The binder covers a patch of strands and loops on amylopullulanase from Pelotomaculum, a surface where threonines lie among aliphatic side chains, a tyrosine and a glutamate. The binder is an antibody Fv, made of a heavy chain (HC) and a light chain (LC).

Target sequence, possibly a single domain of the enzyme: MSLTWTAVTGATSYNVKRANTAGGSYTTLATIVTETNYSDTIITNGTTYYYVVTAVNANGESGNSNEVSVTPQEPQPGSPTVYRLQQTMLK

Starting design: VH: QVQLQESGPGLVAPSQSLSITCTVSGFSLTSVNVNWVRQPPGKGLEWLGMILKNGATIYNSALKSRLSISKDNSKSQVFLKMNSLHTDDTARYYCARGKSQSMDYWGQGTTVTVSS VL: DIVLTQSPASLSASVGETVTITCRASGNIYNNLAWYQQKQGKSPQLLVYYANNLADGVPSRFSGSGSGTQYSLKINSLQPDDFGSYYCQHFFKRLTFGGGTKLEIK

Folding the sequences together gives this model.
């Protein structure tokens, strides 16, 4: 399962966060992500996960992106799943 | 093709400073992070620190008082400096390109021996 | 900081056997784990990233698995060229390595 987002002008890195409930308490899965994508390989088929990303610069960490919900399914041949996040850094 | 190559002094006396240069090609230092890792003879890998694509640095907390990492993007070079050397700093020193929270390309390493 | 404990520290196996090397983390690392192979006298090479993604050019007889605090590298049909040391690695704010596993071919 892969997340992707549009690069935020001025961001030095991103934090990727996940929750087990919509709008819930997020756990940070990764910090200092310099790519605009992240592969979350923690999948339990039938369990719904909720993801946000934040952008980081010298002034700090932005607010959350939109939340995406993911319910992983058994893999289908030749059809990778990609979820898009959108983030705007407030400066 | 992605390449990293370390160049260092070989032999250094205790209490002196170590300087190693990592020269890269096939990618830009403004788009990736670069890590420094060392390996004492017959022992495991120890991460020393990294320089982020924007020039910010993160160090191994046990060594941070003695380490300095910098780079010159236009020369495609990353620099490691370590002060106050001990014989325990004898190791092979590597630079490695960061990708996906890991290190996908490594230099061949350079051996530094700290001995009087 | 997260501590990674590899086991076994060393093992010997015959060509054609299947071996499993484990890496235990002192806390949940959310599959942010990589595996490296280091052949004698060579630089480390990335085998696996994000716990179960094979790096480009790595033979499919290698596989990574695990979640939470328990992770494994499996080598099916062991080849003579697989001799060397294997390291797990985690990154969050700082990067850490496991202590390594030395694989000797009988």
């Amino acid at each position: 399962m892969s997340l992707t987002w549009t690069a935020v002008t001025g961001a030095t890195s991103y934090n990727v966060k996940r929750a087990n409930t919509a709008g819930g308490s997020y756990t940070t899965l990764a910090t200092i992500v310099t790519e605009t994508n992240y592969s979350d390989t923690i999948i339990t088929n039938g369990t719904t996960y909720y993801y946000v990303v934040t952008a980081v610069n010298a002034n700090g960490e932005s607010g959350n992106s939109n939340e995406v919900s993911v319910t992983p399914q058994e893999p289908q041949p030749g059809s990778p799943t990609v979820y898009r996040l959108q983030q705007t850094m407030l400066k | 093709q992605v390449q990293l190559q370390e160049s260092g002094p070989g032999l250094v006396a205790p209490s002196q400073s170590l300087s190693i240069t990592c020269t890269v090609s096939g990618f830009s230092l403004t788009s990736v992070n670069v890590n420094w890792v060392r390996q004492p003879p017959g022992k495991g890998l120890e991460w020393l620190g990294m320089i982020l694509k924007n020039g910010a640095t993160i160090y191994n907390s046990a060594l941070k008082s003695r380490l300095s990492i910098s780079k010159d993007n236009s020369k495609s070079q990353v620099f490691l400096k370590m002060n106050s050397l001990h014989t325990d700093d004898t190791a092979r020193y590597y630079c490695a390109r960061g990708k996906s929270q890991s290190m996908d390309y490594w230099g061949q390493g350079t051996t530094v021996t700290v001995s009087s | 900081d997260i501590v990674l404990t590899q086991s076994p520290a060393s093992l010997s196996a015959s060509v054609g056997e299947t071996v499993t090397i484990t890496c235990r983390a002192s806390g949940n690392i959310y599959n942010n784990l990589a595996w490296y192979q280091q052949k004698q006298g060579k630089s480390p090479q990335l085998l696996v990233y994000y716990a179960n993604n094979l790096a480009d050019g790595v033979p499919s007889r290698f596989s990574g698995s695990g979640s939470g605090t328990q992770y494994s590298l499996k080598i099916n049909s062991l080849q003579p060229d697989d001799f060397g040391s294997y390291y797990c690695q985690h990154f969050f704010k700082r990067l850490t390595f496991g202590g390594g596993t030395k694989l000797e071919i009988k």

Numbering is sequential along each chain. Binder residues are marked HC or LC, and unmarked residues belong to the target. At the start, the HC meets Thr12 and the loop from Thr31 to Glu35, while the LC covers Thr27 to Ile32 and Tyr38 to Ile42. All structures and binding outcomes here come from computation, and none has been measured.

## Mutant 1

Problem: How do HC M103L, LC I29V and LC N52T affect the starting design?

Solution: They are predicted to improve binding, and the mutant becomes the running best. Neither HC 103 nor LC 29 has a steady target contact before or after. LC Thr52 only grazes Thr41, against which the asparagine rested, while HC Met50 gains contact with Ile32. These contacts do not clearly explain the gain.

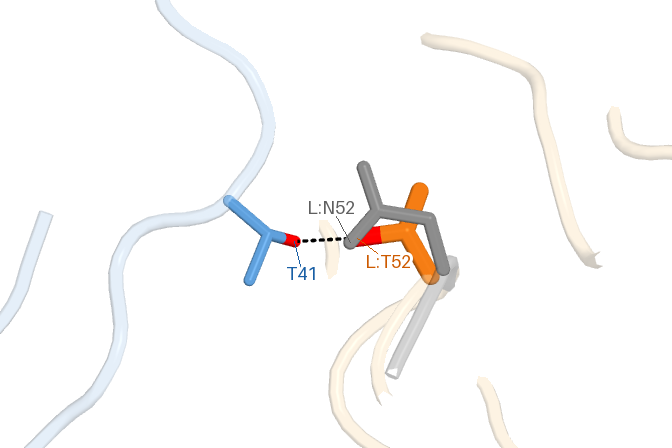
LC N52T is shown beside Thr41, with the old side chain gray, the new one orange and the target blue. Throughout, dashed lines are the polar contacts of just the one model drawn; the description keeps to bonds found in a majority of the models.

## Mutant 2

Problem: What follows from HC L52Y, HC I58W and LC T52I?

Solution: The mutant ranks lower than the running best. HC 52 trades Ile32 for Thr12 and Thr34, HC Trp58 settles against Ile32, and LC Ile52 meets Thr41. Meanwhile HC Met50 loses Ile32 and HC Lys53 stops packing against Thr12, so the new rings may displace their neighbours in CDR-H2.

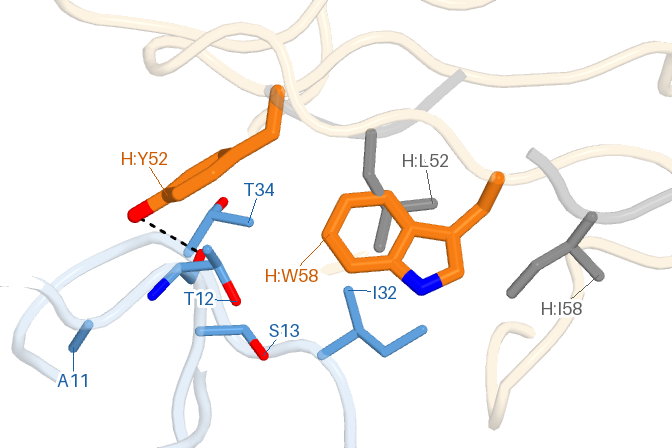
HC L52Y and I58W appear with Thr12, Ile32 and Thr34.

## Mutant 3

Problem: Where do the tyrosines of HC L52Y, LC N31Y and LC T52Y place the design?

Solution: It ranks far lower, and no reliable pose emerges. In the running best, HC Leu52 lies against Ile32, and LC Asn31 hydrogen-bonds to Thr41 while touching Ile42. Bulky rings may not fit these sites.

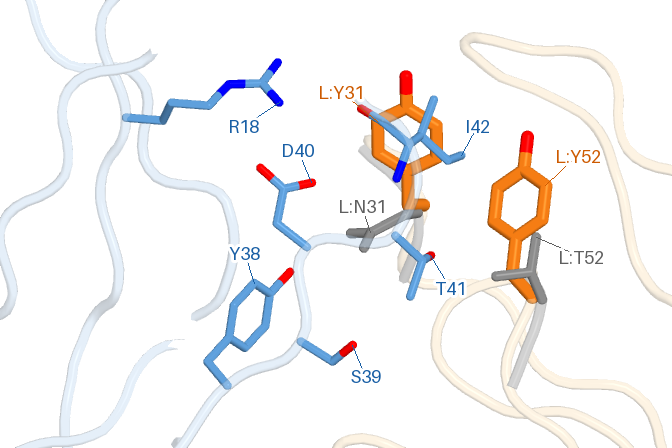
LC N31Y and T52Y are laid onto the earlier pose near Ser39, Thr41 and Ile42.

## Mutant 4

Problem: What do HC V32Y, HC S100K and LC T52N do?

Solution: Predicted binding is about unchanged, so the running best stays. HC Lys100 keeps the serine's backbone hydrogen bond to Glu35 and adds a bond to Asn37, but LC Tyr50 loses its backbone bond to Thr41. HC 32 remains off the interface and LC 52 at its margin. Gain and loss may cancel.

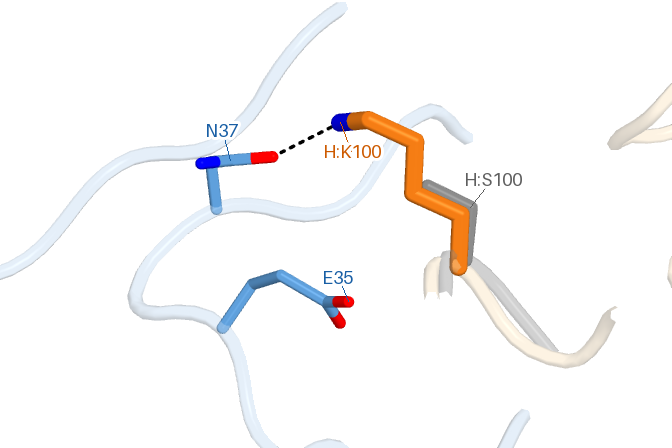
HC S100K is drawn with Glu35 and Asn37.

## Mutant 5

Problem: How does a mutant with HC K53Y, HC Q101E and LC N31W fare?

Solution: It ranks far lower and cannot be placed confidently on the target. Each replaced residue made a hydrogen bond: HC Lys53 to the Thr12 backbone, HC Gln101 to the Thr31 backbone, and LC Asn31 to Thr41. Glutamate has glutamine's shape but lacks its donor group, which may matter when facing a backbone carbonyl.

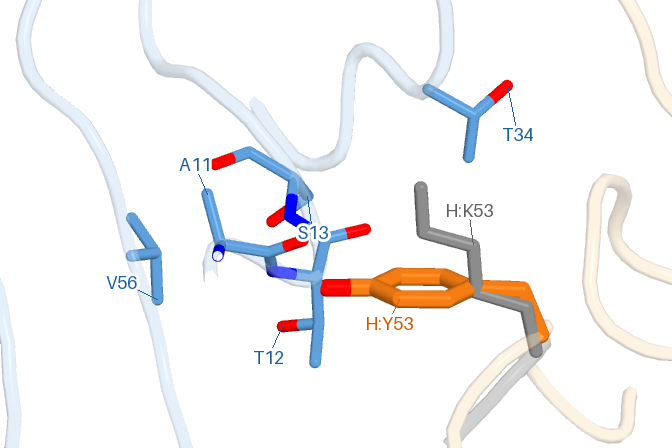
HC K53Y is overlaid on the earlier pose beside Thr12 and Thr34.

## Mutant 6

Problem: What is the effect of HC L52V, LC N53Y and LC K93V?

Solution: Together they are predicted to impair binding. The shorter HC Val52 no longer reaches Ile32, and HC Met50 loses it too. LC Tyr53 merely brushes Thr41, while nearby LC Tyr50 loses Ser39 and its bond to Thr41. A new hydrogen bond from the LC Val93 backbone to Thr31 apparently cannot compensate.

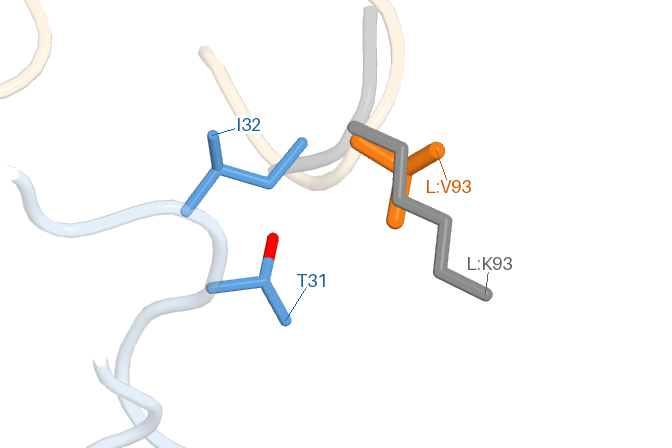
LC K93V is shown with Thr31 and Ile32.

## Mutant 7

Problem: What happens with HC S100H, HC Q101I and LC N32V?

Solution: A large impairment of binding is predicted, with the pose left uncertain. LC Asn32 bonded to Tyr38 and the Leu29 backbone, and HC Gln101 to the Thr31 backbone. Valine and isoleucine side chains cannot form hydrogen bonds, a plausible cause.

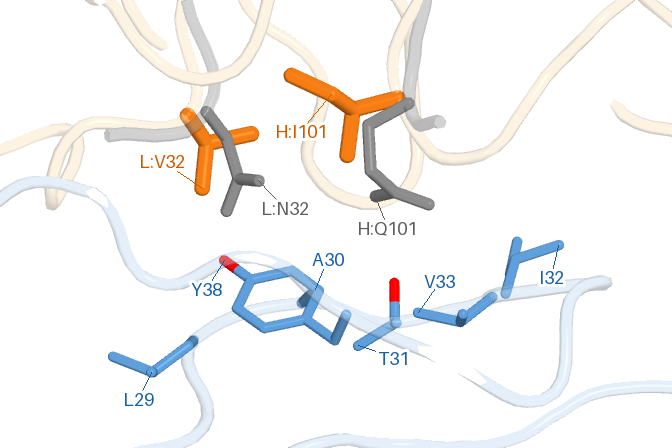
LC N32V and HC Q101I are laid onto the earlier pose near Leu29, Thr31 and Tyr38.

## Mutant 8

Problem: How do HC I58L, HC Q101K and LC T52N change the ranking?

Solution: The design ranks much lower and has no dependable pose. HC Ile58 and LC Thr52 hardly touched the target, and LC T52N was tolerated in mutant 4. Suspicion therefore falls on losing the HC Gln101 amide at Thr31, though that mutation is not tested alone.

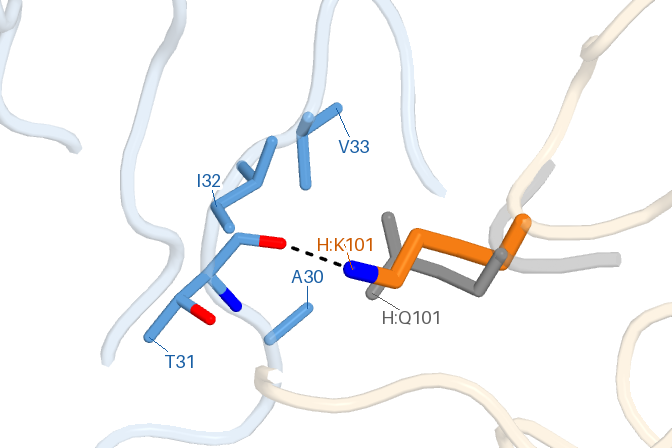
HC Q101K appears beside Ala30, Thr31, Ile32 and Val33.

## Mutant 9

Problem: What comes of HC K53G, LC N32L and LC Y50E?

Solution: They are predicted to impair binding severely, and the complex is not confidently modelled. Glycine removes the side chain that reached Thr12, and leucine lacks the bonding amide of LC Asn32. Glutamate puts a charge where the LC Tyr50 ring covered Tyr38 and Ser39. Any of these could contribute.

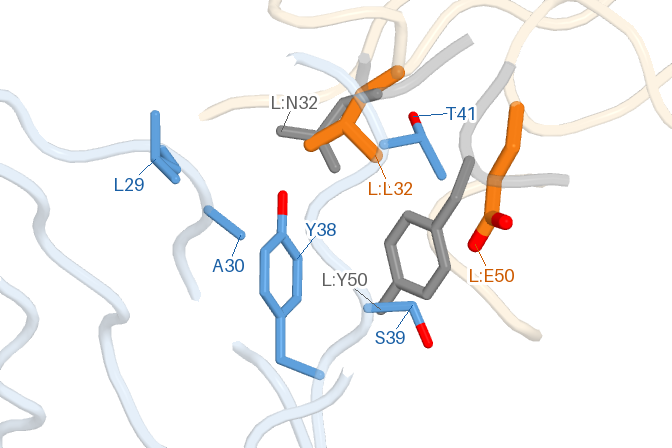
LC N32L and Y50E are drawn with Leu29, Tyr38 and Ser39.

## Mutant 10

Problem: Where does the combination of HC N33I, HC K99I and LC F91R rank?

Solution: It is about level with the running best and is not kept. LC Arg91 replaces the phenylalanine's packing against Ile32 with hydrogen bonds to the Thr31 and Ile32 backbone. HC Ile33 rests on Thr34, HC 99 stays peripheral, and HC Ser100 gains a bond to Glu35, while HC Met50 loses Ile32. The exchanges seem to balance.

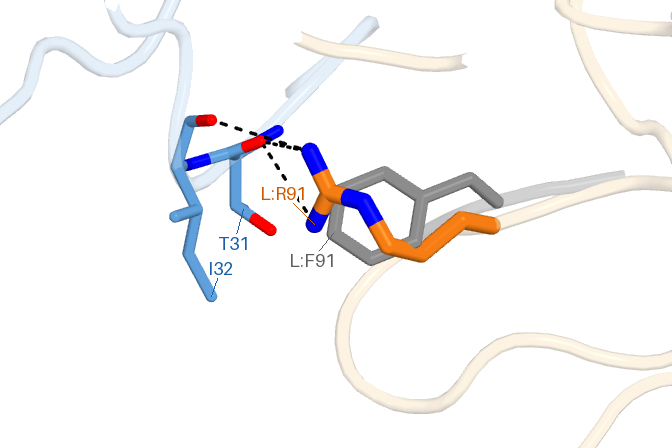
LC F91R is shown beside Thr31 and Ile32.

## Mutant 11

Problem: How does the design respond to HC M50A, K99R and Q101Y?

Solution: It ranks far lower, without a trustworthy pose. Alanine shortens a side chain that touched Ile32, while HC Lys99 only skimmed Glu35. Tyrosine may be too bulky to reproduce the bond from HC Gln101 to Thr31.

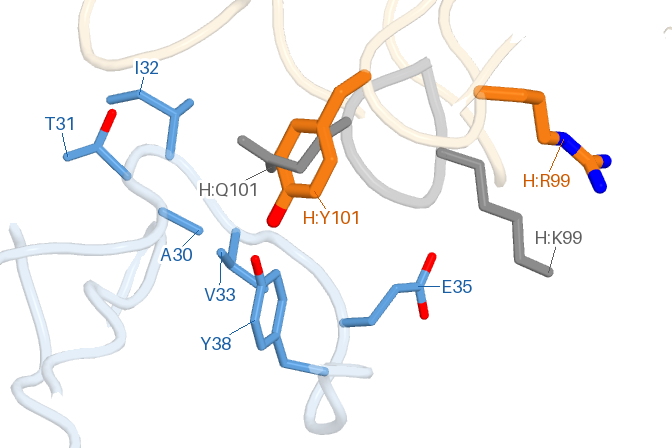
HC Q101Y and K99R appear with Thr31, Glu35 and Tyr38.

## Mutant 12

Problem: What results from HC N33V, LC L33F and LC N53T?

Solution: This mutant ranks higher and becomes the running best. HC Val33 sits against Thr34, which the asparagine scarcely reached, and valine plausibly suits the threonine's methyl group. HC Lys53 shifts its packing from Thr12 to Thr34 and bonds to that backbone. HC Ile58 replaces HC Met50 against Ile32, and LC Phe92 loses its backbone bond to Thr31. Neither new LC residue has a steady contact, but indirect effects remain possible.

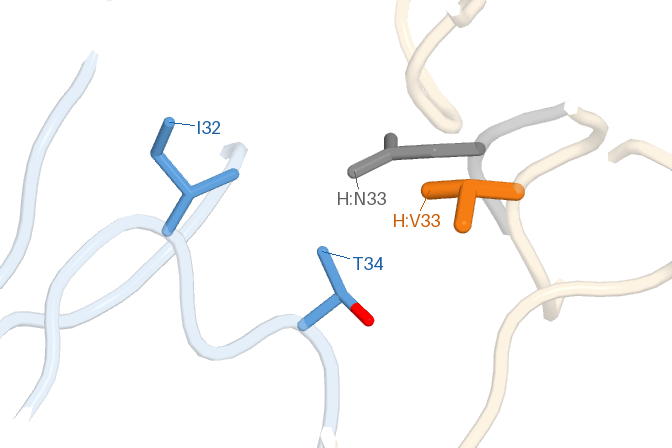
HC N33V is drawn with Ile32 and Thr34.

## Mutant 13

Problem: What do LC N32V, Y50W and T52P do to the running best?

Solution: They are predicted to impair binding greatly. LC Trp50 keeps the tyrosine's contacts and adds Asn37, and LC Pro52 meets Thr41. However, LC Val32 touches Tyr38 without bonding to it or to Leu29, and HC Val33 loses Thr34. Added contacts, including new bonds from CDR-H3, seem a poor substitute.

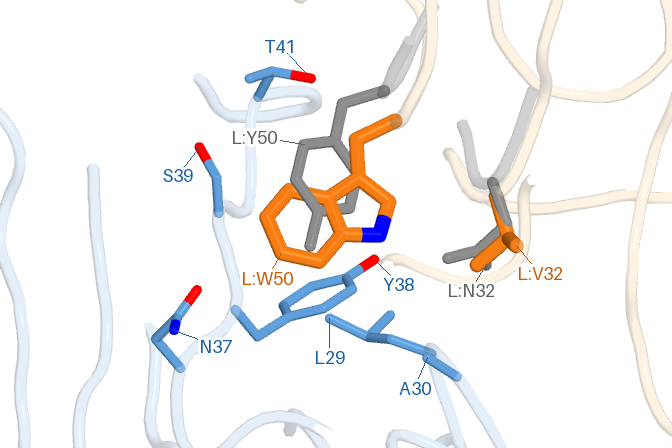
LC Y50W and N32V are shown with Leu29, Asn37 and Tyr38.

## Mutant 14

Problem: How do LC Y30T, N31S and N32W, all in CDR-L1, fare?

Solution: The mutant ranks much lower. LC Thr30 keeps Leu29 but loses Thr27 and Ile42, and LC Ser31 lacks the bond to Thr41. LC Trp32 still bonds to Tyr38 but not to the Leu29 backbone. LC Tyr50 moves from Tyr38 and Ser39 to Ile42, perhaps crowded by the tryptophan.

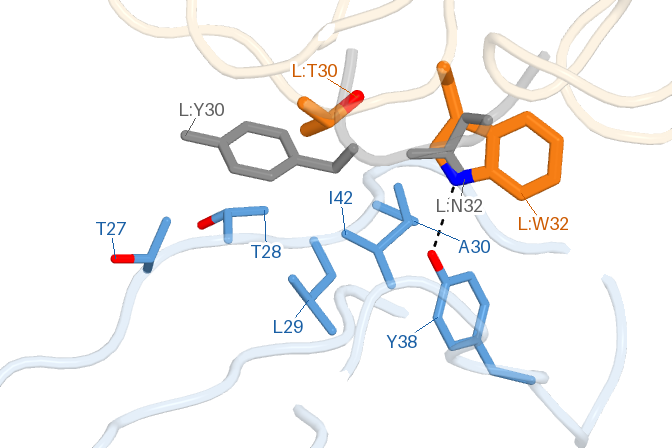
LC Y30T and N32W appear with Thr27, Leu29, Tyr38 and Ile42.

## Mutant 15

Problem: What is expected of LC N32F, Y50R and T52P?

Solution: Binding is predicted to be strongly impaired, and no pose is convincing. Phenylalanine cannot supply the hydrogen bonds of LC Asn32, and flexible, charged arginine may cover Tyr38 less well than the LC Tyr50 ring.

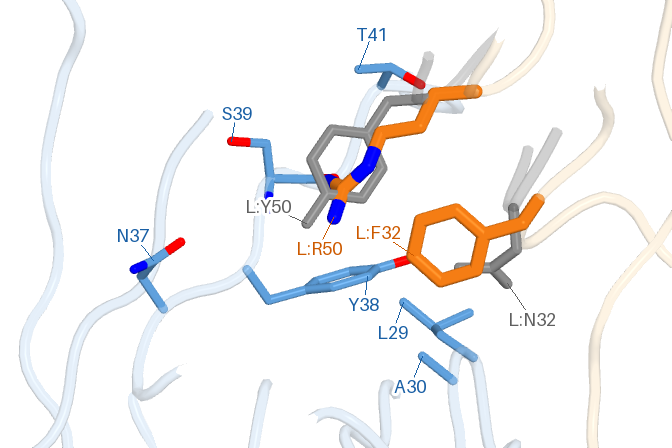
LC N32F and Y50R are drawn near Leu29, Tyr38 and Ser39.

## Mutant 16

Problem: Where do HC K99N, LC Y30L and LC N31Y leave the design?

Solution: It ranks far below the running best. HC 99 still just brushes Glu35. LC Leu30 holds Leu29 but loses Thr27 and Ile42, while LC Tyr31 touches Ile42 without bonding to Thr41. The cost probably lies in these CDR-L1 losses.

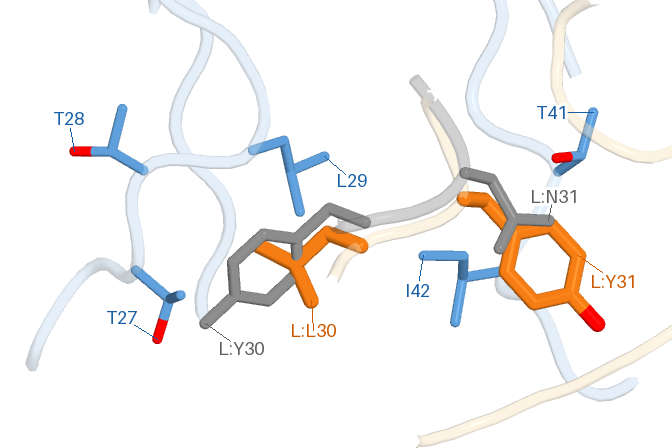
LC Y30L and N31Y are shown with Thr27, Leu29, Thr41 and Ile42.

## Mutant 17

Problem: What follows from HC V33Q, K53M and K99P?

Solution: The set is predicted to impair binding markedly. HC Gln33 adds a hydrogen bond to Thr34, but HC Met53 loses the lysine's packing and its bond to the backbone there. HC Pro99 remains marginal to Glu35, though proline could reshape CDR-H3.

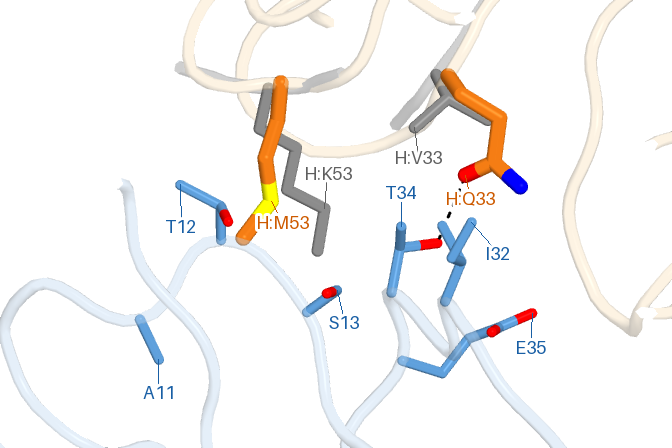
HC K53M and V33Q appear beside Thr12, Ile32 and Thr34.

## Mutant 18

Problem: How does a mutant with HC L52A, HC K53R and LC Y50L compare?

Solution: It ranks far lower. HC Arg53 preserves the bond to the Thr34 backbone but not the packing. HC Ala52 falls short of Ile32, LC Leu50 only grazes the tyrosine's former partners, and LC Asn32 stops packing against Tyr38. Lost surface contact on both chains is the likely reason.

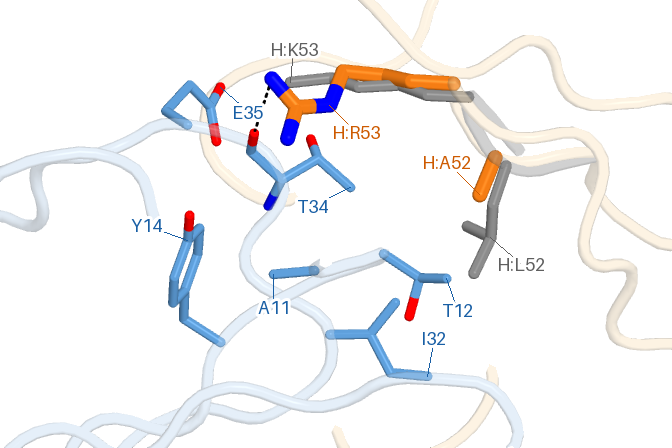
HC K53R and L52A are drawn with Thr12, Ile32 and Thr34.

## What the predictions favor

The overall best is mutant 12, which carries HC N33V and M103L with LC I29V, L33F, N52T and N53T. It ranks far higher than the start, and its interface is predicted with moderate confidence.

Final design: VH: QVQLQESGPGLVAPSQSLSITCTVSGFSLTSVVVNWVRQPPGKGLEWLGMILKNGATIYNSALKSRLSISKDNSKSQVFLKMNSLHTDDTARYYCARGKSQSLDYWGQGTTVTVSS VL: DIVLTQSPASLSASVGETVTITCRASGNVYNNFAWYQQKQGKSPQLLVYYATTLADGVPSRFSGSGSGTQYSLKINSLQPDDFGSYYCQHFFKRLTFGGGTKLEIK

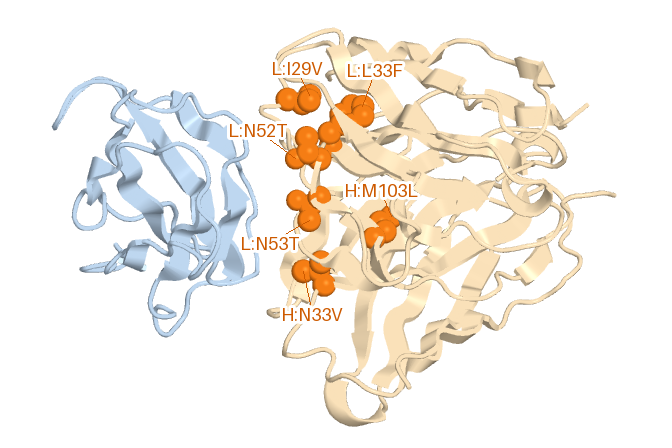
The final complex shows the target in pale blue, the binder in pale orange and the side chains that differ from the start as orange spheres.

Because mutations always come in groups, lessons about single positions are inferences. The predictions favor amides that hydrogen-bond to the target: HC Gln101 to the Thr31 backbone, LC Asn32 to Tyr38 and the Leu29 backbone, and LC Asn31 to Thr41. Every mutant replacing one of these ranks far lower.

Around them, the predictions favor tyrosine at LC 30 over Thr27, Leu29 and Ile42, and at LC 50 over Tyr38 and Ser39. Ile32 and Thr34 appear to suit the aliphatic HC Leu52, HC Ile58 and HC Val33, with HC Lys53 bonding to the Thr34 backbone. There is some latitude at HC 100 for lysine and at LC 91 for arginine.

The changes to avoid are replacing those amides, shrinking the tyrosines, and making HC 52 either shorter or aromatic. Extra contacts elsewhere are not predicted to repay such losses.